User: The target is a NIPSNAP domain-containing protein from Chloroflexota, and the binder is a nanobody.

Target sequence: MKYALRNTWVCQRGKSPEAMTGFKAVAENYRNMGVVTRLYVDISGDMDVIVMELEIDSLDGYFKDHRAFYAGMDDATKGLIDGLNENTSSGKRVLYEIIEL

Starting nanobody: QLQLQESGPGLVKPSETLSLTCTVSGGSMRSNFFAWGWIRQPPGKGLEWIGHISYKGYAQYNPSLENRVTISVDTSKNQFSLKLSSVTAADTAVYYCARGFIFLLFFGEPNEDYRGQGTLVTVSS

Predicted structure:
């Protein structure tokens, strides 16, 4: 059973190109490790919205990994995350079950 | 609690293949967000990233070593391995296995949240 983790960020006005550069690099890391990853930009609704969607294969694994990441975050890692997010004003994360056809 | 333990021969002859195994306990290797890696520290020098692998078998290697290195994973044993061929004295180092976050891998040295105790491998006749 597969799931889609959809991350949506609202970029600060005029900062979408800079934010996209960082999110492209993160997406490429995931793809190089075999995680199906897609990036989207909103072209008709909100002008400064970027979406990154990952496929995951375990909800239990996702929740455990997510907790471990935030529990173990040191200052260096926090600085990298802040740098990735500095061009955004908000974020939303939604988890979907993928229905195979 | 997640633990990583290196195992393998501590002495390898020049021109032969260095082979190490990392056993992961206290947690599963099956993750979409972590990769499993090898780093080493030659005597008197800094840490050098060797490579990492996802549980699905997707690997990346340090370009300076990529023609001699293979990393493999066996999720059924909760283990991953390092093979470094054609070794010389320059490959003498303490070797560590590690876990790191996939999204941080392009920021230079591997950012690991867990690392094994390390094992000295000496390349000598």
């Amino acid at each position: 059973m597969k799931y889609a983790l959809r991350n949506t960020w609202v970029c600060q006005r005029g900062k979408s190109p800079e934010a996209m550069t960082g999110f492209k690099a993160v997406a490429e890391n995931y793809r190089n490790m075999g995680v199906v990853t897609r990036l989207y930009v909103d072209i008709s609704g909100d002008m400064d919205v970027i979406v990154m969607e990952l496929e995951i294969d375990s909800l239990d694994g996702y929740f455990k990994d997510h907790r471990a990441f935030y529990a173990g975050m040191d200052d260096a890692t926090k600085g990298l995350i802040d740098g990735l997010n500095e061009n955004t004003s908000s974020g939303k994360r939604v988890l979907y079950e993928i229905i195979e056809l | 609690q997640l633990q990583l333990q290196e195992s393998g021969p501590g002495l390898v002859k020049p021109s032969e293949t260095l082979s190490l195994t990392c056993t992961v306990s206290g947690g599963s290797m099956r993750s979409n967000f972590f990769a499993w890696g090898w780093i080493r520290q030659p005597p008197g020098k800094g840490l050098e990233w060797i490579g990492h692998i996802s549980y699905k078998g997707y690997a990346q290697y340090n370009p300076s070593l990529e023609n001699r290195v293979t990393i493999s994973v066996d999720t059924s044993k909760n283990q991953f391995s390092l093979k470094l061929s054609s070794v010389t004295a320059a490959d003498t180092a303490v070797y560590y296995c590690a876990r790191g976050f996939i999204f941080l891998l392009f920021f230079g040295e591997p950012n690991e949240d867990y690392r094994g105790q390390g094992t000295l491998v000496t390349v000598s006749s």

What is the site like?

Expert: It is a largely helical surface where the target's Tyr30, Met33, Phe69 and Ile81 offer nonpolar contact, while its Asn29, Asp57 and Asp65 offer hydrogen bonds. All three binding loops, CDR1 to CDR3, reach it. Numbering is sequential along each chain and follows no antibody scheme. All structures and binding outcomes here are computed predictions, not observations.

User: Taking the starting design as the baseline, what does tyrosine in place of the binder's Asn32 do?

Expert: This CDR1 asparagine rests against target Ile56 and hydrogen-bonds to the backbone of target Asp57. The variant is predicted to bind worse. Its placement is uncertain, but the ring may be too bulky here.

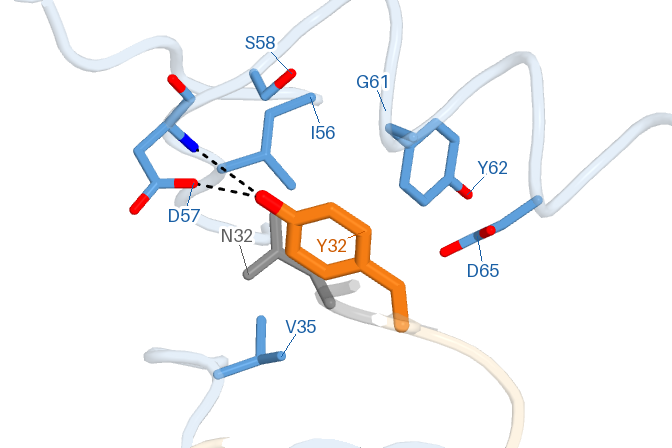
Tyrosine (new, orange) in place of binder Asn32 (old, gray), with target residues in blue, including Ile56 and Asp57. In every panel, a dashed line is a polar contact in that particular model; the description keeps to bonds found in a majority of the models.

User: And arginine in place of binder Tyr58?

Expert: In CDR2, Tyr58 lies against target Met33 and Gly34. Predicted binding is weaker. No dependable structure emerges, though a flexible, charged chain probably covers this patch less well than a flat ring.

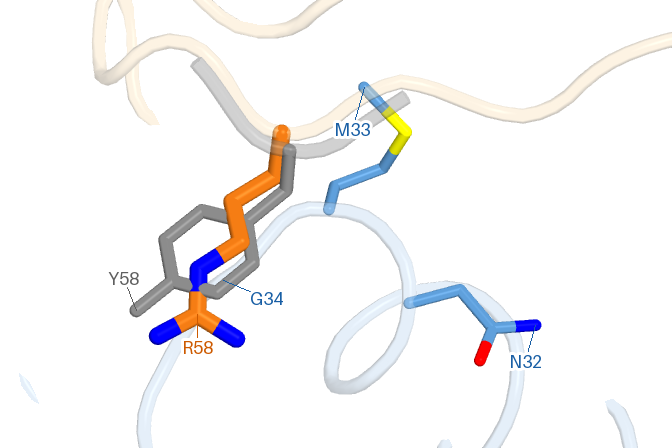
Arginine in place of binder Tyr58, with target Asn32, Met33 and Gly34.

User: What about lysine in place of binder Asn32?

Expert: The contacts at stake are again with target Ile56 and the Asp57 backbone. This variant comes out far behind in the prediction, with no settled placement. A positive charge might seem suited to a nearby aspartate, but lysine may be too long to reproduce the backbone bond.

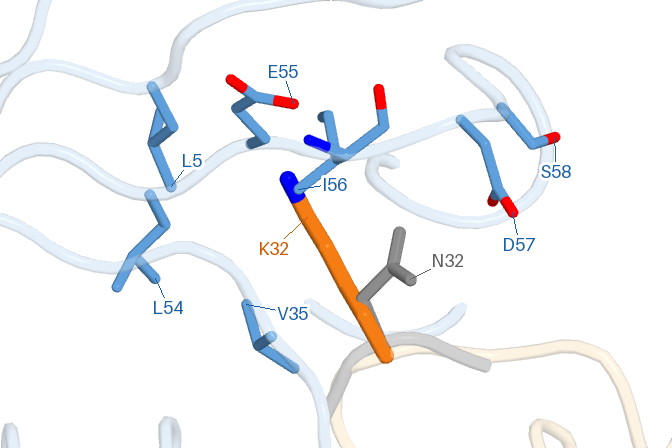
Lysine in place of binder Asn32, overlaid on the baseline pose with target Ile56 and Asp57.

User: How does glycine in place of binder Leu105 fare?

Expert: This CDR3 leucine touches target Met33. The predicted effect is strongly negative. The new contacts are unclear, but glycine removes a nonpolar side chain and probably loosens the loop too.

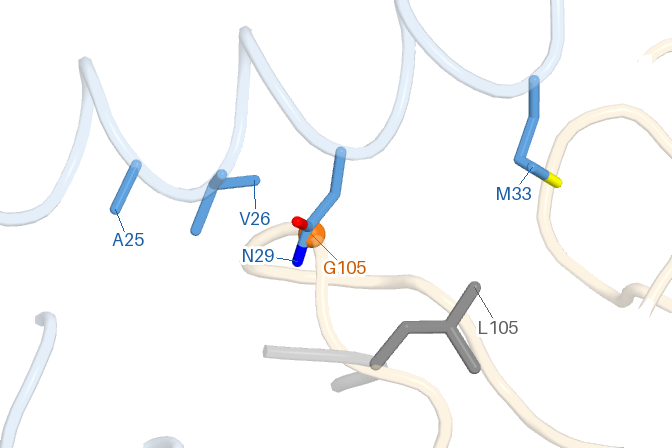
Glycine in place of binder Leu105, overlaid on the baseline pose with target Asn29 and Met33.

User: Suppose the binder has aspartate in place of Phe33 and histidine in place of Phe106.

Expert: Phe33 of CDR1 nestles among target Leu5, Tyr30, Ile56, Tyr62 and Asp65, while Phe106 of CDR3 only grazes target Asn29. The variant is predicted to bind far more weakly and cannot be placed reliably. Burying a charge in a mostly nonpolar pocket is a plausible cause, although the trial does not separate the changes.

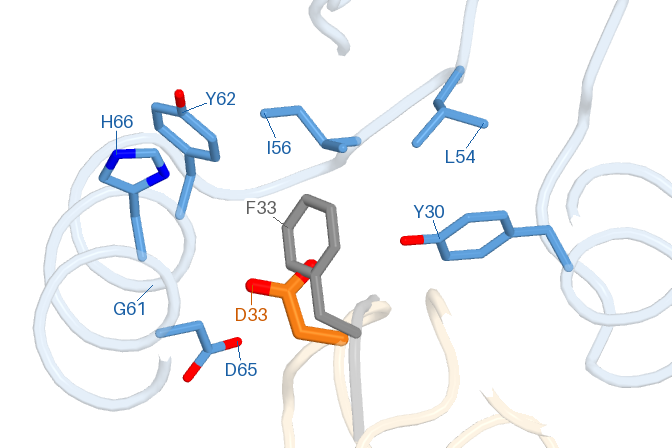
Aspartate in place of binder Phe33, overlaid on the baseline pose with target Tyr30, Ile56, Tyr62 and Asp65.

User: What happens with only tryptophan in place of binder Phe106?

Expert: The phenylalanine has just that glancing contact with target Asn29. Predicted binding is about the same, so the baseline stays. Tryptophan settles against target Ala25 and Asn29, which suggests room for a larger ring but little reward for it.

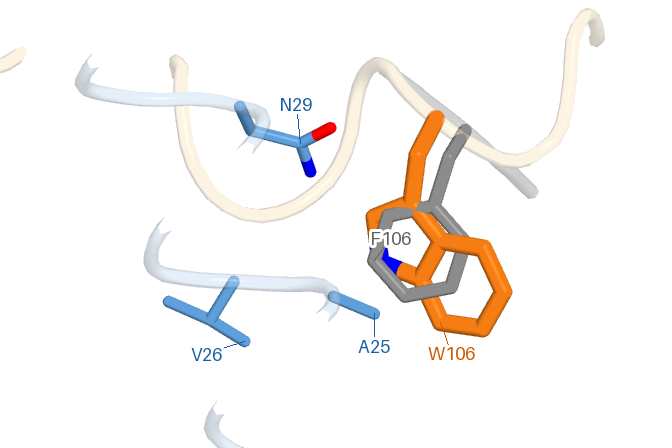
Tryptophan in place of binder Phe106, with target Ala25, Val26 and Asn29.

User: And threonine in place of binder Ser54?

Expert: This CDR2 serine touches target Met33 and hydrogen-bonds to its backbone. The variant is predicted to bind far worse, and its geometry is uncertain. Threonine keeps the hydroxyl, so its extra methyl group may crowd a tight spot.

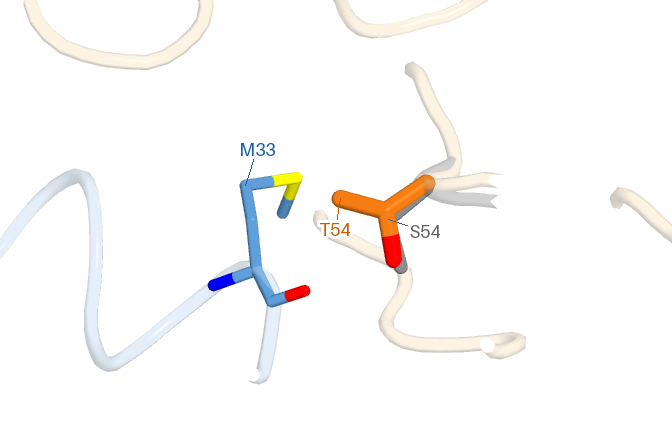
Threonine in place of binder Ser54, overlaid on the baseline pose with target Met33.

User: What does leucine in place of binder Tyr55 do?

Expert: Tyr55, also in CDR2, hydrogen-bonds to target Asp57. Predicted binding is much weaker. There is no trustworthy structure to inspect, but leucine's side chain cannot form that bond, which probably contributes.

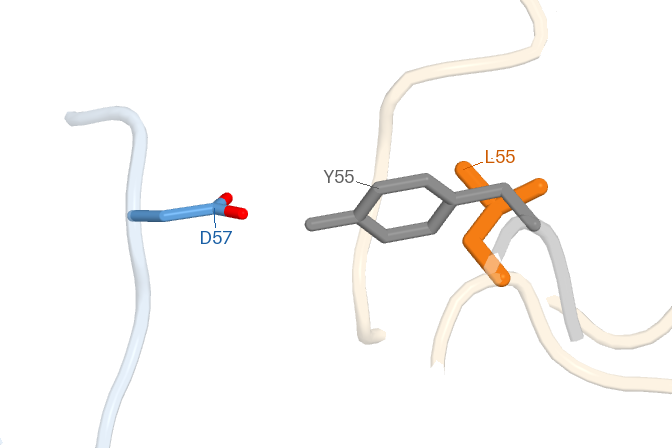
Leucine in place of binder Tyr55, overlaid on the baseline pose with target Asp57.

User: How about tyrosine in place of binder Ile102?

Expert: Ile102 of CDR3 fits against target Asn29, Tyr30 and Met33, and its backbone hydrogen-bonds to that asparagine. The predicted effect is sharply negative. The arrangement is unresolved, but a large ring could push the loop away from its backbone bond.

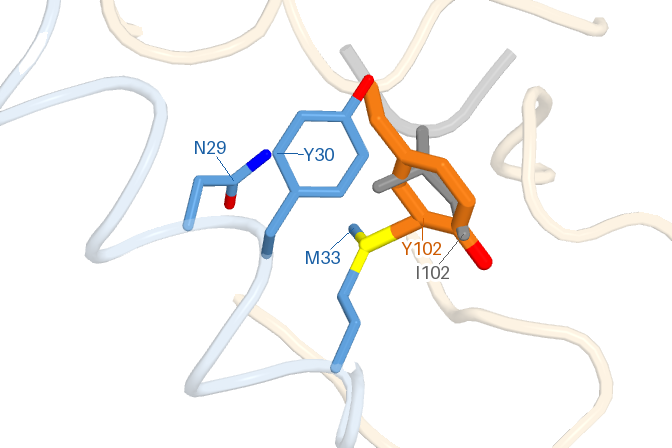
Tyrosine in place of binder Ile102, with target Asn29, Tyr30 and Met33.

User: And leucine in place of binder Ile102?

Expert: The same contacts with target Asn29, Tyr30 and Met33 are involved. This also comes out far behind in the prediction, without a clear placement. Leucine matches isoleucine in size, so bulk cannot explain both trials. Isoleucine's branch next to the backbone, which both replacements lack, may be what fits.

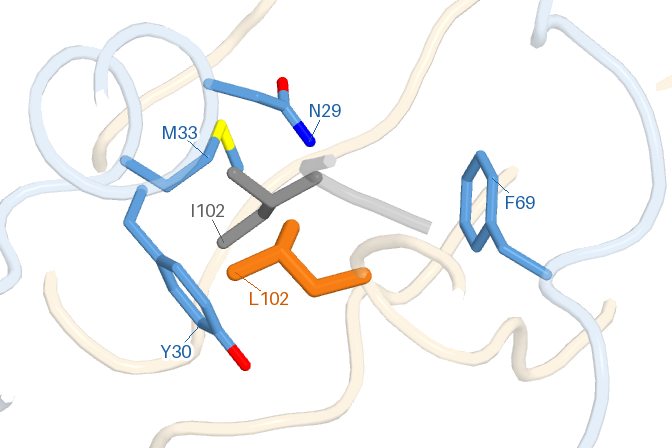
Leucine in place of binder Ile102, with target Asn29, Tyr30, Met33 and Phe69.

User: What if the binder has tryptophan in place of Phe101 and glutamine in place of Leu104?

Expert: Within CDR3, Phe101 meets target Phe69 and Leu104 meets target Leu80. The variant is predicted to bind much more weakly, and how it would sit is unclear. The larger ring may crowd the interface, the polar amide may suit it poorly, or both.

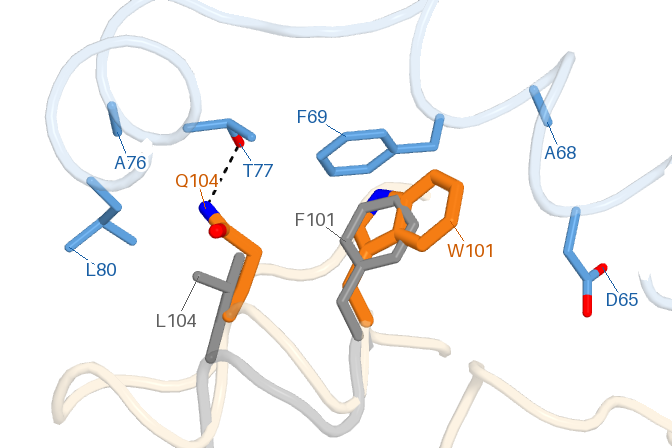
Tryptophan in place of binder Phe101 and glutamine in place of binder Leu104, with target Phe69, Thr77 and Leu80.

User: What about asparagine in place of binder Asp113?

Expert: This CDR3 aspartate has no lasting contact with the target. The predicted effect is positive, and the variant becomes the baseline. Asparagine makes no lasting contact either, but binder Phe101 now reaches target Thr77, and binder Phe103 reaches target Leu84. Removing the charge may help indirectly, by letting the loop settle differently.

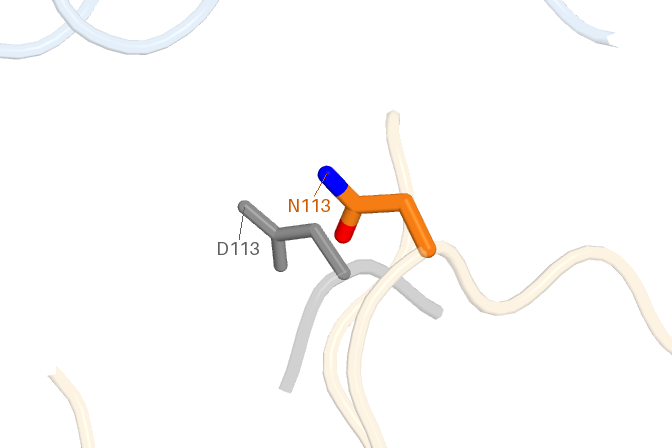
Asparagine in place of binder Asp113, with no target residue near enough to draw.

User: How does the binder fare with aspartate in place of Asn32 and glutamine in place of Pro110?

Expert: In this baseline, binder Asn32 leans on target Ile56, while Pro110 of CDR3 has no consistent target partner. The variant is predicted to bind more tightly, so both changes join the baseline.

Aspartate keeps the Ile56 contact and hydrogen-bonds to the backbone of target Asp57, despite their like charges. Glutamine finds no consistent partner. Unlike tyrosine or lysine, aspartate preserves asparagine's shape, which may matter more than charge here. Replacing proline could also relax CDR3, so neither change can take sole credit.

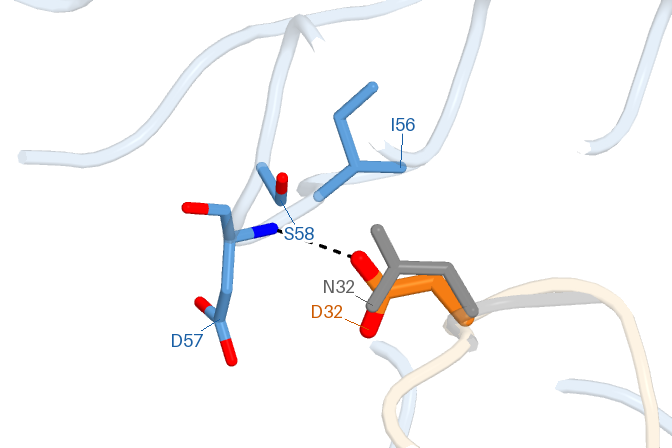
Aspartate in place of binder Asn32, with target Ile56, Asp57 and Ser58.

User: And threonine in place of binder Asn111?

Expert: Asn111 of CDR3 just brushes target Gly72 and Asp74. Predicted binding is essentially unchanged, and the baseline keeps asparagine. Threonine makes no persistent contact, suggesting that those light touches contribute little.

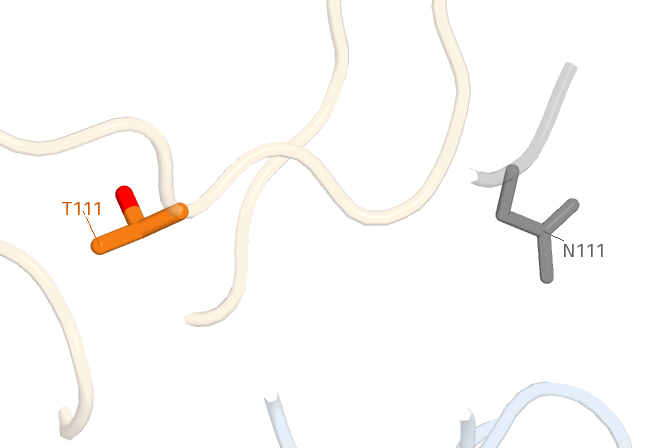
Threonine in place of binder Asn111, with the baseline overlaid on the new pose and no target residue near enough to draw.

User: What does threonine in place of binder Tyr58 do?

Expert: The tyrosine still covers target Met33 and Gly34. The variant comes out behind in the prediction, so tyrosine stays. Threonine reaches only Met33. Binder Ser54 also loses its contact and hydrogen bond with that methionine, and binder Lys56 loses its bond to the backbone of target Gly34. Together with the arginine trial, this suggests that the ring helps seat CDR2.

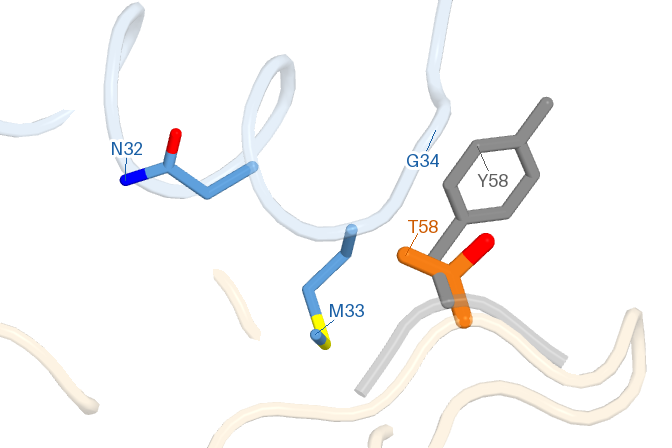
Threonine in place of binder Tyr58, with target Asn32, Met33 and Gly34.

User: How about proline in place of binder Phe103?

Expert: Phe103 of CDR3 lies among target Val26, Tyr30, Phe69, Ile81 and Leu84, and its backbone hydrogen-bonds to target Asn29. Predicted binding is far stronger, making this the baseline.

Proline touches only Val26 and Tyr30 and has no backbone hydrogen to donate. Binder Phe33 gains contact with target Gly61 and His66, and binder Phe34 with target Phe69. Meanwhile, target Asp65 loses its hydrogen bond with binder Ser31 and its contact with Phe33. The contacts alone do not explain so large a gain. Proline may stiffen CDR3 in a suitable shape and let its neighbours reseat.

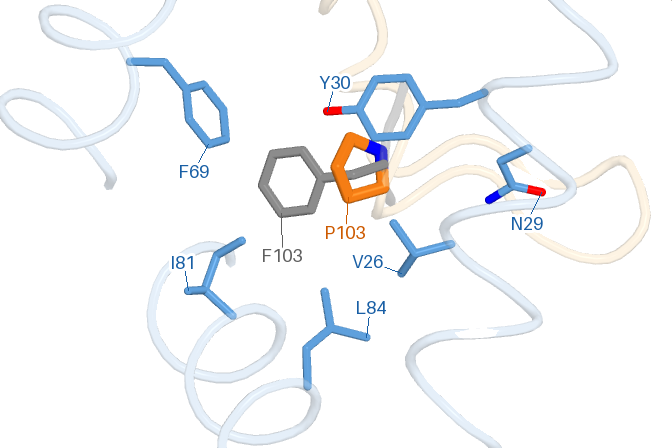
Proline in place of binder Phe103, with target Val26, Asn29, Tyr30, Phe69, Ile81 and Leu84.

User: Which design is best overall?

Expert: It is the binder with aspartate in place of Asn32, proline in place of Phe103, glutamine in place of Pro110 and asparagine in place of Asp113. It is predicted to bind far better than the start, with a confidently modelled interface in which its Asn113 now touches target Phe69.

Final sequence: QLQLQESGPGLVKPSETLSLTCTVSGGSMRSDFFAWGWIRQPPGKGLEWIGHISYKGYAQYNPSLENRVTISVDTSKNQFSLKLSSVTAADTAVYYCARGFIPLLFFGEQNENYRGQGTLVTVSS

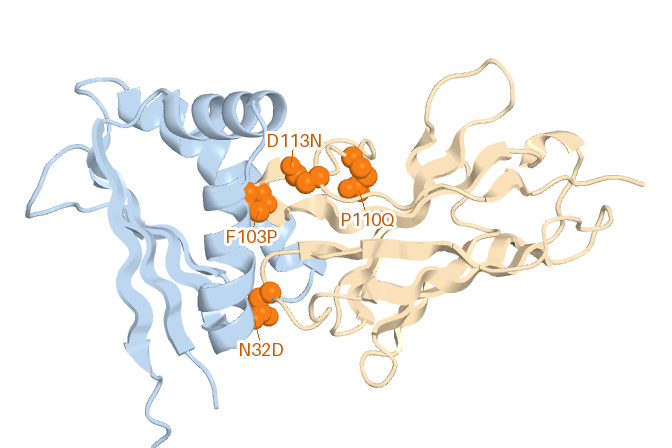
The whole final complex, with the target pale blue, the binder pale orange and side chains that differ from the start as orange spheres.

User: What does this target want from a binder?

Expert: The predictions favor a nonpolar core with well-placed polar bonds. Binder Phe33 supplies a ring beside target Tyr30, Ile56 and Tyr62. Binder Phe34 and Phe101 meet target Phe69, and binder Leu104 covers target Leu80, Ile81 and Leu84. Of these, only Phe33, Phe101 and Leu104 are varied, always in paired changes, so their individual needs are less certain.

Around target Met33, the predictions favor the binder's small Ser54, aromatic Tyr58, branched Ile102 and nonpolar Leu105. Target Asp57 takes a hydrogen bond from binder Tyr55 and a salt bridge from binder Lys56. Elsewhere in the binder, they favor a short polar residue at 32, proline at 103 and neutral asparagine at 113, while 106 and 111 show some tolerance.

They argue against long or bulky residues at binder position 32, losing the tyrosine at 55 or 58, glycine at 105 and probably charge at 33. Even the conservative choices of threonine at 54 and leucine at 102 are predicted to weaken binding greatly.